Target, BgtE-5665 from the powdery mildew fungus Blumeria: MKTFQIASIVAVLSFLKPIVAKKLFYCGPAEVSVEHVDSVAKYLWTHKIWTYQSDHEGAFPHYYGESDYGELRKFPLLPSGFVWTFGSFNHYVVSNEKGDYIKLYYVGTDGTVECDIPRD

Starting nanobody: EVQLVESGGGLVQAGGSLRLSCAASGFTLSGKQVYWYRQAPGKEREWVAAIVHKDRTGYADSVKGRFTISRDNSKNTVYLQMNSLKPEDTAVYYCNVFEVTRTGGEYNYWGQGTQVTVSS

Backbone model:
């Protein structure tokens, strides 16, 4: 058996895009992706307020309040990276429509804590 | 002193109607986000209806089409008109006011509740 050609190995590796490491940080007990936070912050504005209902938590996106950044809305965040659709949650995002106000919160046993989202 | 007082609860036969009132004293309800929640014995508290900025309203699926939330700023009062009542609507109904200030302060006020009992 002859050695495998280098060109064939390179071509196979070229189809496997490198997995870019996500920027991760802790928010309460969970590790969260900055990319996922920003994705949820935009996602919640693609739906009407109160579109997704929970039997016990109310309906999301929730109206959160008015601010100098305009209307703020709240949506649950799952640290797993999946988008919340129903059920309990321990994290949520608050964002404005423009996307220049984004906050992440953790709901712990001792209350709600704002998490510091690492930014460049 | 800041107070929210619910009234208008009572005993009613299935198919009947009640109107609940949530009257505020010590602050104004105009422009505030006001919620109705209910809690049946042995169950978790659940969201029923909301009225928020610009009088946008929302309802839990279980009450949509039967319940109507409204606000009368001249009386500093929010109402919940409940029509076509079912035994499943039996609960203590709570009025809640939530507000986020420009500095991020959160105010959360609850009334003491009013009992609604719907007999079959």
């Amino acid at each position: 058996m002859k050695t495998f050609q280098i060109a064939s190995i390179v071509a196979v590796l070229s189809f496997l895009k490198p997995i870019v490491a996500k920027k991760l940080f802790y928010c309460g007990p969970a590790e969260v992706s900055v990319e996922h936070v920003d994705s949820v912050a935009k996602y919640l504005w693609t739906h009407k307020i109160w579109t997704y209902q929970s039997d016990h938590e109310g309906a999301f996106p929730h109206y959160y309040g008015e601010s100098d950044y305009g209307e703020l809305r709240k949506f649950p965040l799952l640290p797993s990276g999946f988008v919340w659709t129903f059920g309990s949650f321990n994290h949520y995002v608050v964002s404005n429509e423009k996307g220049d106000y984004i906050k992440l919160y953790y709901v712990g046993t001792d209350g709600t804590v704002e998490c510091d989202i690492p930014r460049d | 002193e800041v107070q929210l007082v619910e009234s208008g609860g009572g005993l009613v036969q299935a198919g009947g109607s009640l109107r609940l009132s949530c009257a505020a004293s010590g602050f104004t309800l105009s422009g505030k986000q006001v919620y109705w929640y209910r809690q049946a014995p042995g169950k978790e508290r659940e969201w029923v209806a909301a009225i928020v900025h610009k009088d946008r309203t929302g309802y839990a699926d279980s009450v949509k089409g039967r319940f109507t939330i409204s606000r009368d700023n001249s009386k500093n009062t929010v109402y919940l008109q409940m029509n076509s009542l079912k035994p499943e609507d039996t609960a203590v109904y709570y009025c809640n006011v939530f507000e986020v200030t420009r500095t991020g302060g959160e105010y959360n006020y609850w009334g003491q509740g009013t009992q609604v009992t719907v007999s079959s």

The site centres on the target's strand from His62 to Glu66, with the adjoining loop and the region around Trp50. Nanobody Gln33, Val52 and His53 lie against target Tyr63, while CDR3 residues Phe98, Val100 and Glu106 meet Tyr64. Nanobody Arg56 and Arg102 pair with target Glu71 and Asp68, respectively, and framework residues reach the target between Gln53 and Ala59.

Every structure and binding outcome here is computed, not measured. Numbering is sequential along each chain and follows no antibody scheme. Edits are always in the nanobody, and "the parent" is the best design so far, initially the starting sequence.

## Mutant 1

With p.Gln33Trp in CDR1 and p.His53Trp in CDR2, the nanobody is predicted to bind much more weakly. In the parent, Gln33 rests on target Tyr63 and hydrogen-bonds to the backbone of Tyr64, while His53 touches Tyr63 and Glu66. The mutant has no reliable docked structure. Two bulky indoles may crowd this strand, but either edit could be responsible.

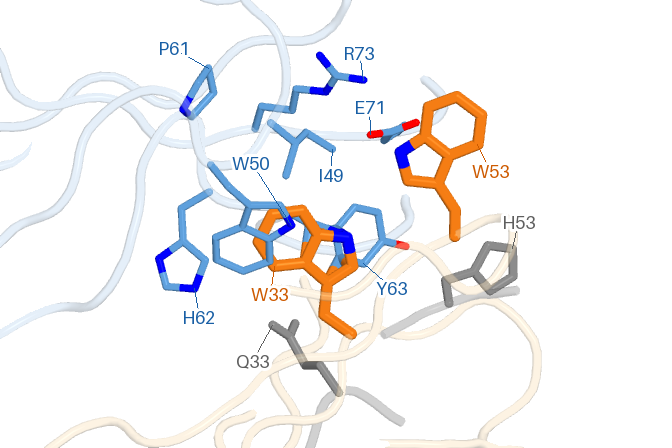
The p.Gln33Trp and p.His53Trp edits near target Trp50, His62 and Tyr63, with old side chains gray, new ones orange and target residues blue. Throughout, dashed lines are the polar contacts of just the one model drawn; the text follows the consensus of the predictions, so the two can differ.

## Mutant 2

Combining p.Gln33Tyr, p.Tyr59Ala and p.Arg102Asn gives far weaker predicted binding, and the complex cannot be modelled with confidence. Tyrosine lacks the amide of Gln33, and asparagine cannot reproduce Arg102's salt bridge to target Asp68. Tyr59 in CDR2 bonds to target Gln53 through its backbone, which alanine could in principle still do.

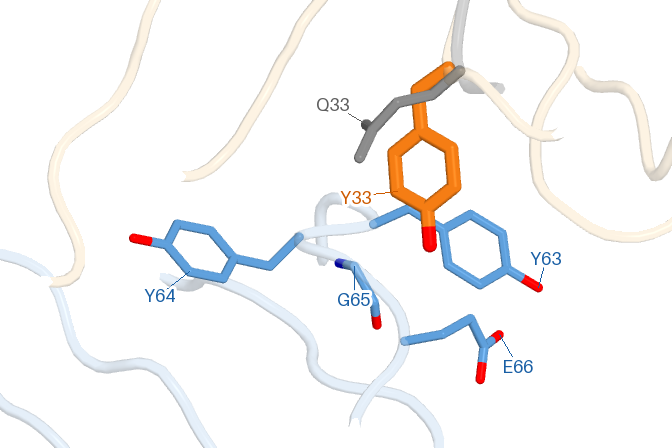
The p.Gln33Tyr edit beside target Tyr63, Tyr64 and Glu66.

## Mutant 3

The CDR2 pair p.His53Ala and p.Arg56His is predicted to bind much more weakly, with no dependable placement on the target. Alanine removes the ring that meets target Tyr63 and Glu66. Histidine, shorter than arginine and mostly neutral, is probably a poor partner for target Glu71, even if it eases repulsion from nearby Arg73.

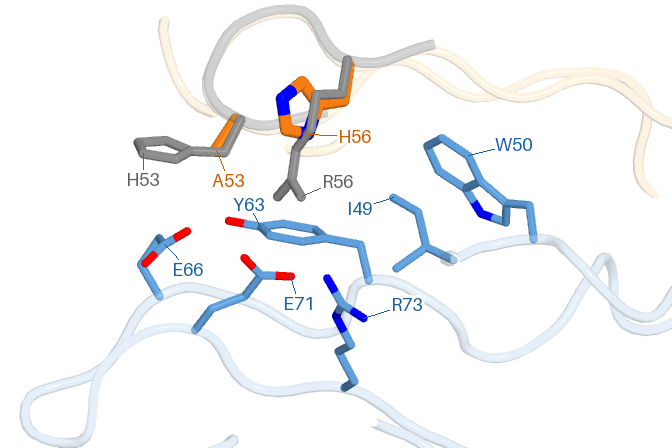
The p.Arg56His and p.His53Ala edits among target Tyr63, Glu66, Glu71 and Arg73.

## Mutant 4

Making p.Gln33Glu and p.Tyr35Phe in CDR1 weakens predicted binding sharply and leaves the docking uncertain. Glutamate keeps glutamine's shape, but is charged and cannot donate a hydrogen bond, which may matter against the backbone of target Tyr64. Tyr35 only grazes target Tyr63 in this parent, though losing its hydroxyl could also contribute.

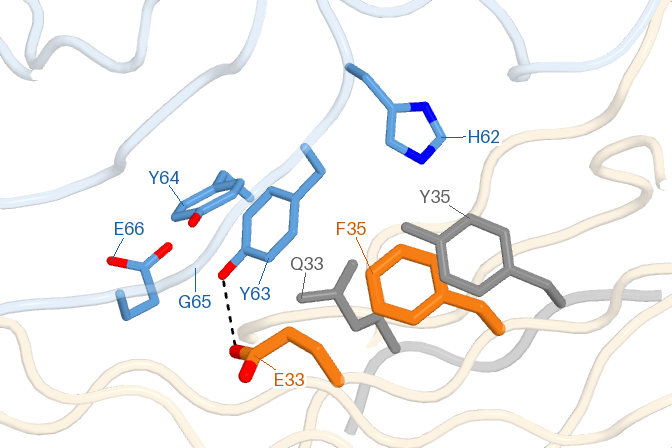
The p.Gln33Glu and p.Tyr35Phe edits along target His62 to Glu66.

## Mutant 5

Carrying p.Lys54Arg and p.Thr57Ile in CDR2, this mutant is predicted to bind more tightly and becomes the parent. The contacts do not explain the gain. Position 54 has no consistent partner before or after, and Ile57 brushes target Trp50 just as threonine does. Nanobody Tyr59 and Asp61 even lose their hydrogen bonds to target Gln53.

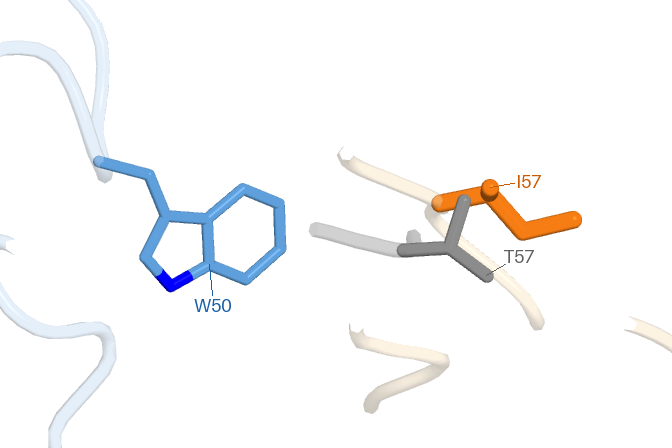
The p.Thr57Ile edit next to target Trp50.

## Mutant 6

The CDR3 edits p.Phe98Ile and p.Glu106Met lead to weaker predicted binding. In the current parent, Phe98 lies against target His62 and Tyr64, whereas isoleucine makes no lasting contact. Met106 still touches Tyr64, but gives up glutamate's hydrogen bonds to target Tyr64 and Tyr92 and its salt bridge to Lys74. A new backbone hydrogen bond between nanobody Arg102 and target Asp68 apparently cannot compensate.

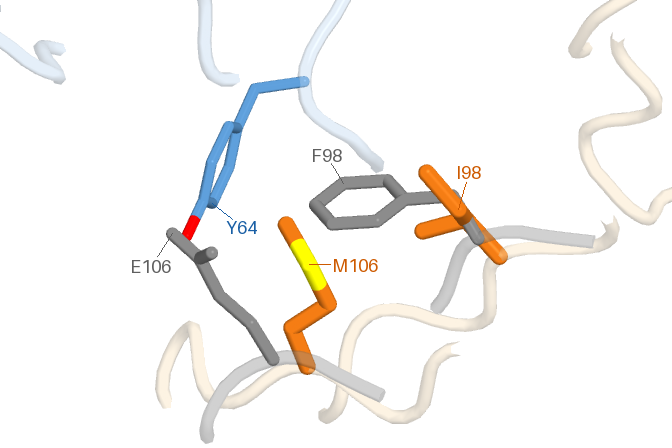
The p.Glu106Met and p.Phe98Ile edits at target Tyr64, with the parent overlaid on the mutant's pose.

## Mutant 7

This mutant reverts one CDR2 position with p.Ile57Thr, adds p.Val100Leu and p.Gly104Val in CDR3, and is predicted to bind more weakly. The longer Leu100 reaches target Gly65 as well as Tyr64, but Val104 finds no stable partner where glycine had skimmed Tyr64. Position 57 still only brushes target Trp50. Nanobody Arg102 loses its salt bridge to Asp68, a plausible part of the cost.

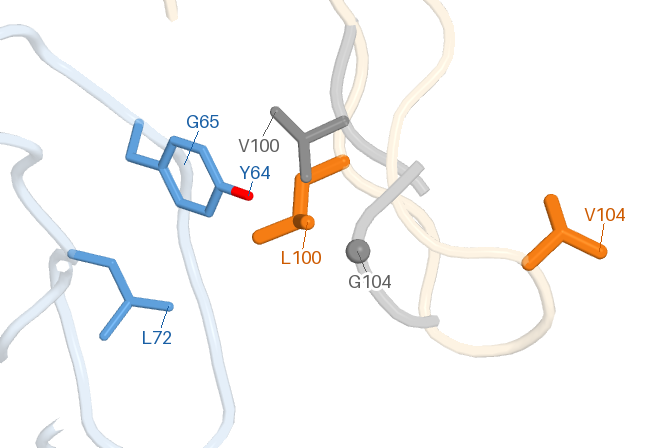
The p.Val100Leu and p.Gly104Val edits near target Tyr64, Gly65 and Leu72.

## Mutant 8

With p.Val100Leu, p.Gly104Val and p.Gly105Glu, all in CDR3, the nanobody is predicted to bind much more tightly, and it becomes the parent. Leu100 again covers target Tyr64 and Gly65, but Val104 now nestles among Tyr64, Tyr69, Leu72 and Tyr101, a hydrophobic patch that glycine has no side chain to fill. Nanobody Arg102 gains a backbone-to-backbone hydrogen bond with target Asp68.

Glu105, like the glycine before it, has no steady partner. Still, this sequence differs from mutant 7 only by Glu105 and Ile57, so one or both must matter, perhaps by shaping a loop so that Val104 can settle.

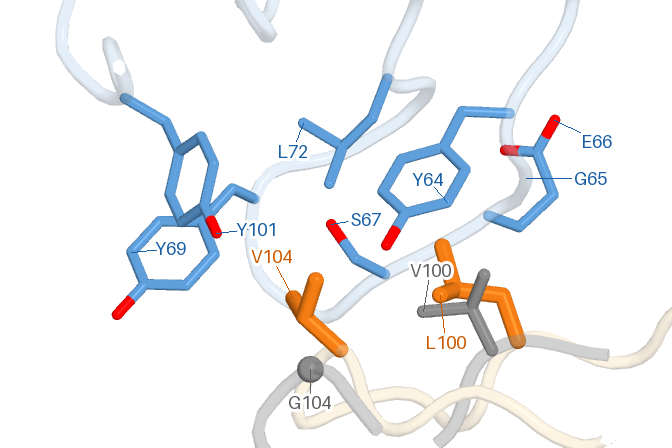
The p.Gly104Val and p.Val100Leu edits among target Tyr64, Tyr69, Leu72 and Tyr101, with the previous parent overlaid on the mutant's pose.

## Mutant 9

Predicted binding is far weaker after p.Phe98Asp and p.Leu100Val. Aspartate puts a small charged group where a ring had covered target Tyr64, and it hardly reaches that residue or His62. Val100 keeps Tyr64 but loses Gly65. The changes spread: nanobody Val104 leaves target Tyr69, and the salt bridge that Arg56 makes with target Glu66 in this parent disappears.

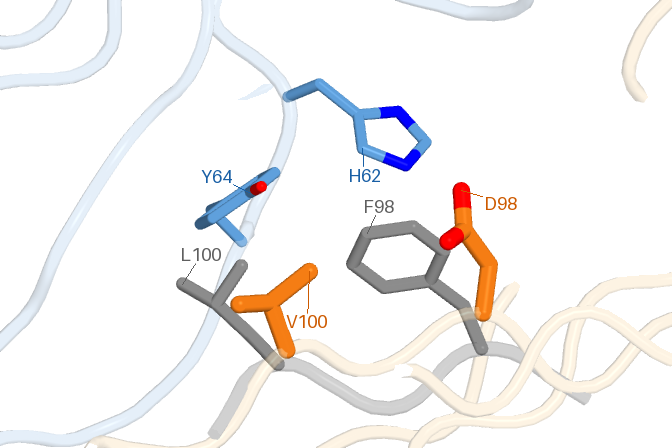
The p.Leu100Val and p.Phe98Asp edits by target His62 and Tyr64, with the parent overlaid on the mutant's pose.

## Mutant 10

Together, p.Gln33Lys and p.Gly58Arg are predicted to make the nanobody bind much more weakly, and no trustworthy complex emerges. Lysine replaces the neutral amide at the target's Tyr64 backbone with a longer, charged group. In CDR2, arginine may be too large where Gly58 just touches target Trp50.

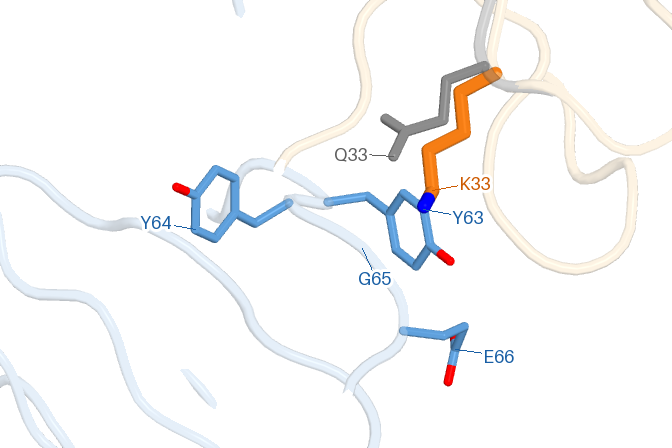
The p.Gln33Lys edit beside target Tyr63 and Tyr64, with the mutant overlaid on the parent's pose.

## Mutant 11

Pairing p.Phe98Tyr with p.Leu100Gln gives much weaker predicted binding, without a credible docked model. The parent's Phe98 and Leu100 present nonpolar surfaces to target Tyr64. Adding a hydroxyl and an amide there plausibly carries a cost, since polar groups must shed water to pack against a ring.

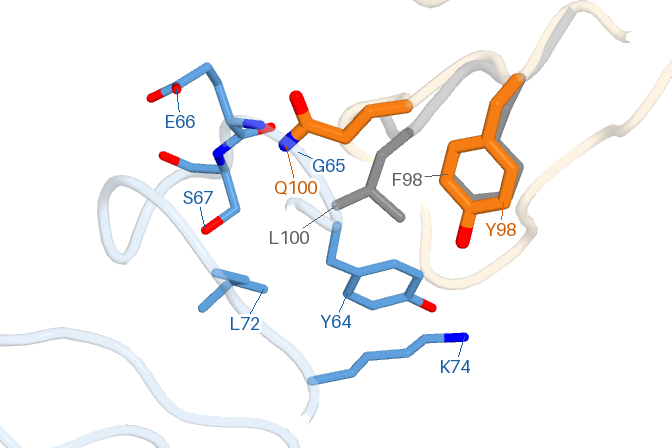
The p.Leu100Gln and p.Phe98Tyr edits near target Tyr64 and Gly65, with the mutant overlaid on the parent's pose.

## Mutant 12

The mutant with p.Leu100Val and p.Arg102Asp is predicted to bind more weakly. Here valine retains leucine's contacts with target Tyr64 and Gly65, which points toward the charge reversal. The parent's Arg102 lies along target Ser67, hydrogen-bonds to its backbone and forms a salt bridge with Asp68. Asp102 keeps only the backbone-to-backbone bond with Asp68 and brings like charges together.

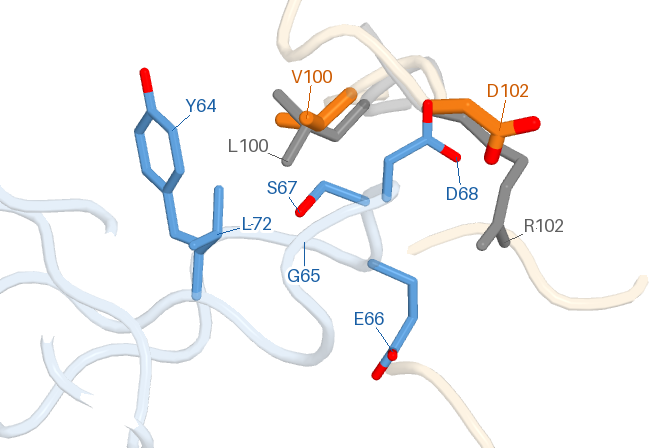
The p.Leu100Val and p.Arg102Asp edits along target Tyr64 to Asp68.

## Mutant 13

Introducing p.Arg56Asn, p.Phe98Tyr and p.Leu100Ile weakens predicted binding. In this parent, Arg56 stretches over target Ile49, Trp50 and Tyr63 and pairs with Glu66 and Glu71. Asparagine touches Ile49 and hydrogen-bonds to Trp50, but has no charge to offer the glutamates. Tyr98 scarcely meets target Tyr64, while Ile100 preserves leucine's contacts. New hydrogen bonds elsewhere, including nanobody Tyr35 to target His62, seem insufficient to cover the losses.

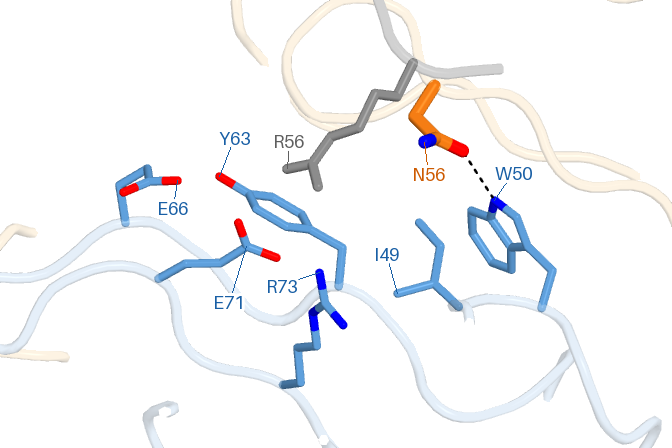
The p.Arg56Asn edit among target Ile49, Trp50, Glu66 and Glu71.

## Mutant 14

With p.Thr101Lys and p.Arg102Gly in CDR3, the nanobody is predicted to bind far more weakly. Lys101 loses threonine's faint contact with target Glu66 and Ser67, and Gly102 gives up arginine's hold on Ser67 and Asp68. The loop appears to rearrange, perhaps because glycine is so flexible: nanobody Thr103 now meets target Tyr69 and Tyr101, while Val104 leaves Tyr69 and Leu72.

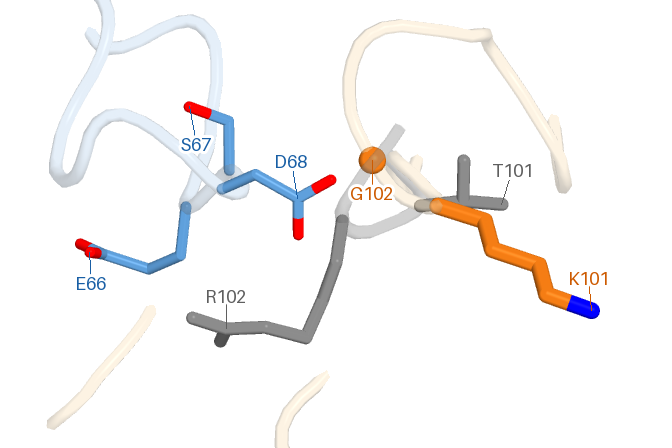
The p.Arg102Gly and p.Thr101Lys edits beside target Glu66, Ser67 and Asp68.

## Mutant 15

Three aromatic edits, p.Arg56Tyr, p.Phe98Tyr and p.Arg102Trp, bring a large drop in predicted binding. Tyr56 preserves the packing on target Ile49, Trp50 and Tyr63 and hydrogen-bonds to Glu71. Trp102 rests on target Ser67 and Asp68. Neither can form arginine's salt bridges, suggesting that packing does not substitute for charge, although Tyr98 also slips almost clear of target Tyr64.

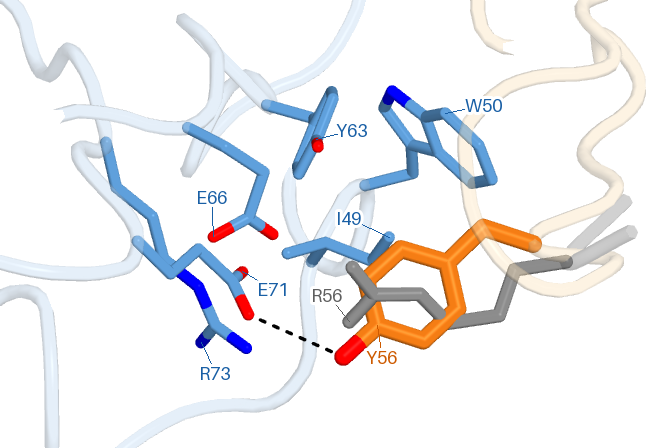
The p.Arg56Tyr edit among target Ile49, Trp50, Tyr63 and Glu71.

## Mutant 16

A nanobody bearing p.Gly58Ser and p.Phe98Ile is predicted to bind much more weakly. Serine makes fuller contact with target Trp50 than glycine does, but Ile98 loses Tyr64, as in mutant 6. Nanobody Glu44, Arg56 and Val104 also stop packing against target His56, Ile49 and Tyr69, respectively. The missing ring is a likely cause, though serine could be nudging the nanobody out of place.

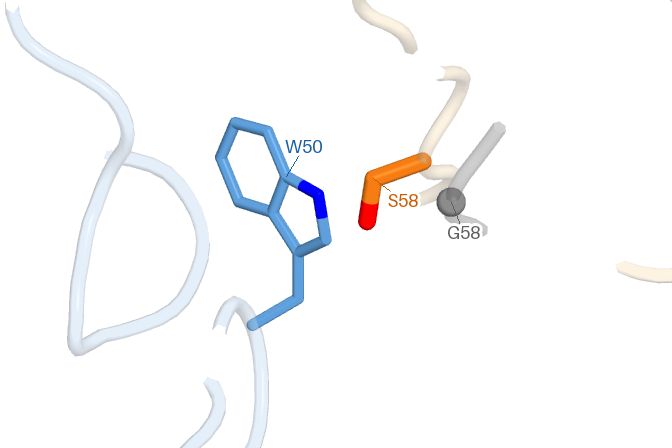
The p.Gly58Ser edit next to target Trp50.

## Mutant 17

Far weaker binding is predicted for p.Tyr35Phe, p.Ile57Val and p.Leu100Tyr, and the docking is unreliable. In this parent, Tyr35 leans on target His62 and hydrogen-bonds to the Tyr63 backbone, which requires the hydroxyl that phenylalanine lacks. Tyrosine may also overfill leucine's space over target Tyr64 and Gly65. Valine trims a side chain that only skims target Trp50.

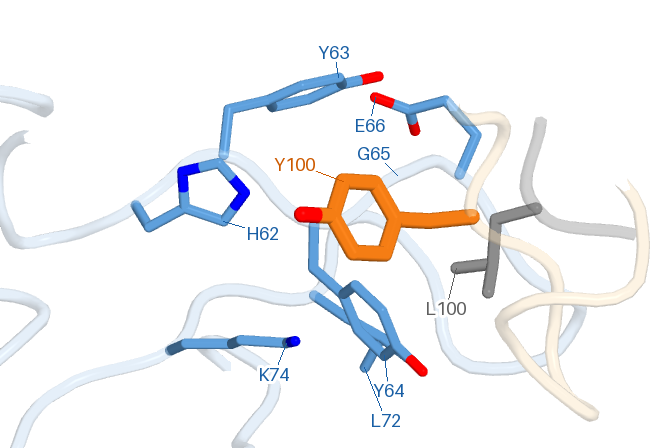
The p.Leu100Tyr edit near target Tyr64, Gly65 and Leu72, with the mutant overlaid on the parent's pose.

## Mutant 18

The combination of p.His53Tyr, p.Phe98Tyr and p.Arg102His is predicted to bind much more weakly. Tyr53 keeps histidine's contacts with target Tyr63 and Glu66, so the clearer losses lie in CDR3. Tyr98 again makes only glancing contact with target Tyr64. His102 touches and hydrogen-bonds to Asp68, but lacks arginine's salt bridge and its contact with Ser67.

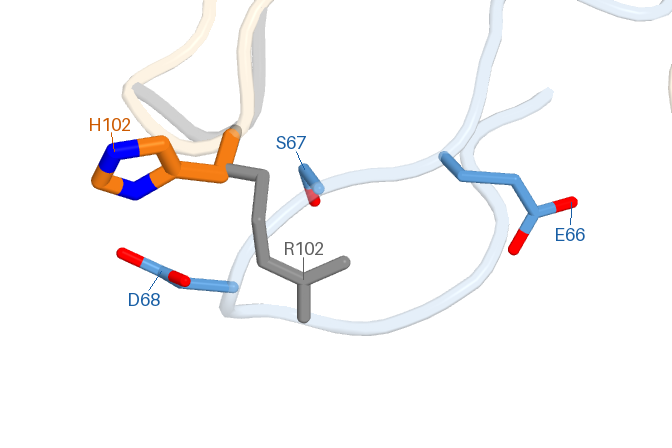
The p.Arg102His edit beside target Glu66, Ser67 and Asp68.

## Mutant 19

Shortening two side chains with p.Ile57Val and p.Leu100Ala makes predicted binding far weaker. Val57 grazes target Trp50 much as isoleucine does, while Ala100 touches Tyr64 but no longer Gly65. Nanobody Arg56 loses target Tyr63 and Glu66, and Arg102 loses its backbone bond to Asp68. Either missing piece of hydrophobic bulk could be helping to support those contacts.

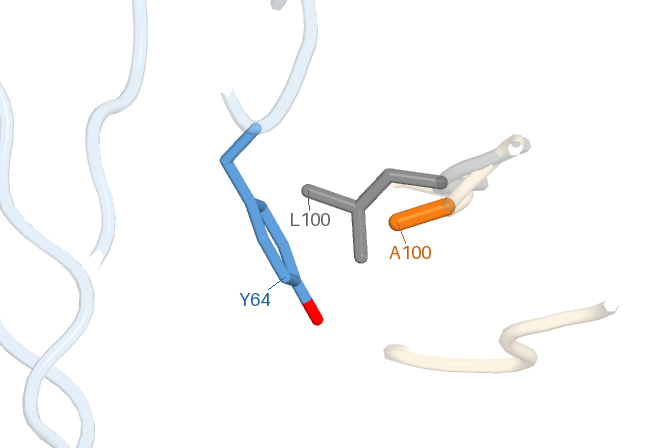
The p.Leu100Ala edit at target Tyr64, with the parent overlaid on the mutant's pose.

## The final design and what the target wants

The best design is mutant 8, which carries p.Lys54Arg, p.Thr57Ile, p.Val100Leu, p.Gly104Val and p.Gly105Glu. Its interface is modelled with confidence, and it is predicted to bind much more tightly than the starting nanobody.

Final sequence: EVQLVESGGGLVQAGGSLRLSCAASGFTLSGKQVYWYRQAPGKEREWVAAIVHRDRIGYADSVKGRFTISRDNSKNTVYLQMNSLKPEDTAVYYCNVFELTRTVEEYNYWGQGTQVTVSS

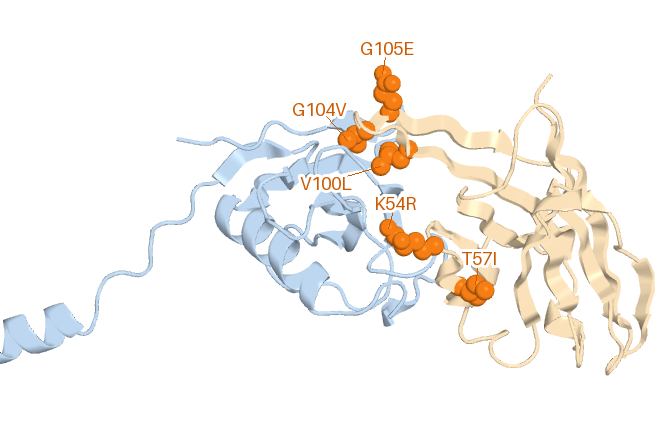
The whole final complex, with the target pale blue, the nanobody pale orange and side chains that differ from the start as orange spheres.

Because every mutant combines edits, the preferences at individual positions are inferences. The predictions favor nonpolar cover for target Tyr64: a phenylalanine at nanobody position 98, a medium aliphatic side chain such as leucine at 100, and valine at 104 reaching toward target Tyr69, Leu72 and Tyr101. Keep Ile57 and Glu105 alongside them, since Leu100 and Val104 bring no predicted gain when both are absent.

Around that core, the models favor Gln33 and Tyr35 for hydrogen bonds to the target's backbone, and Glu106 for a hydrogen bond to Tyr64. Nanobody Trp47, Val52 and His53 supply packing around target Trp50 and Tyr63. The acidic residues call for long, positive side chains, with Arg56 facing target Glu66 and Glu71 and Arg102 facing Asp68.

The predictions argue against replacing Gln33 or Phe98, even with close relatives, against tiny, polar or aromatic residues at 100, and against trading either of those arginines for a neutral or acidic side chain.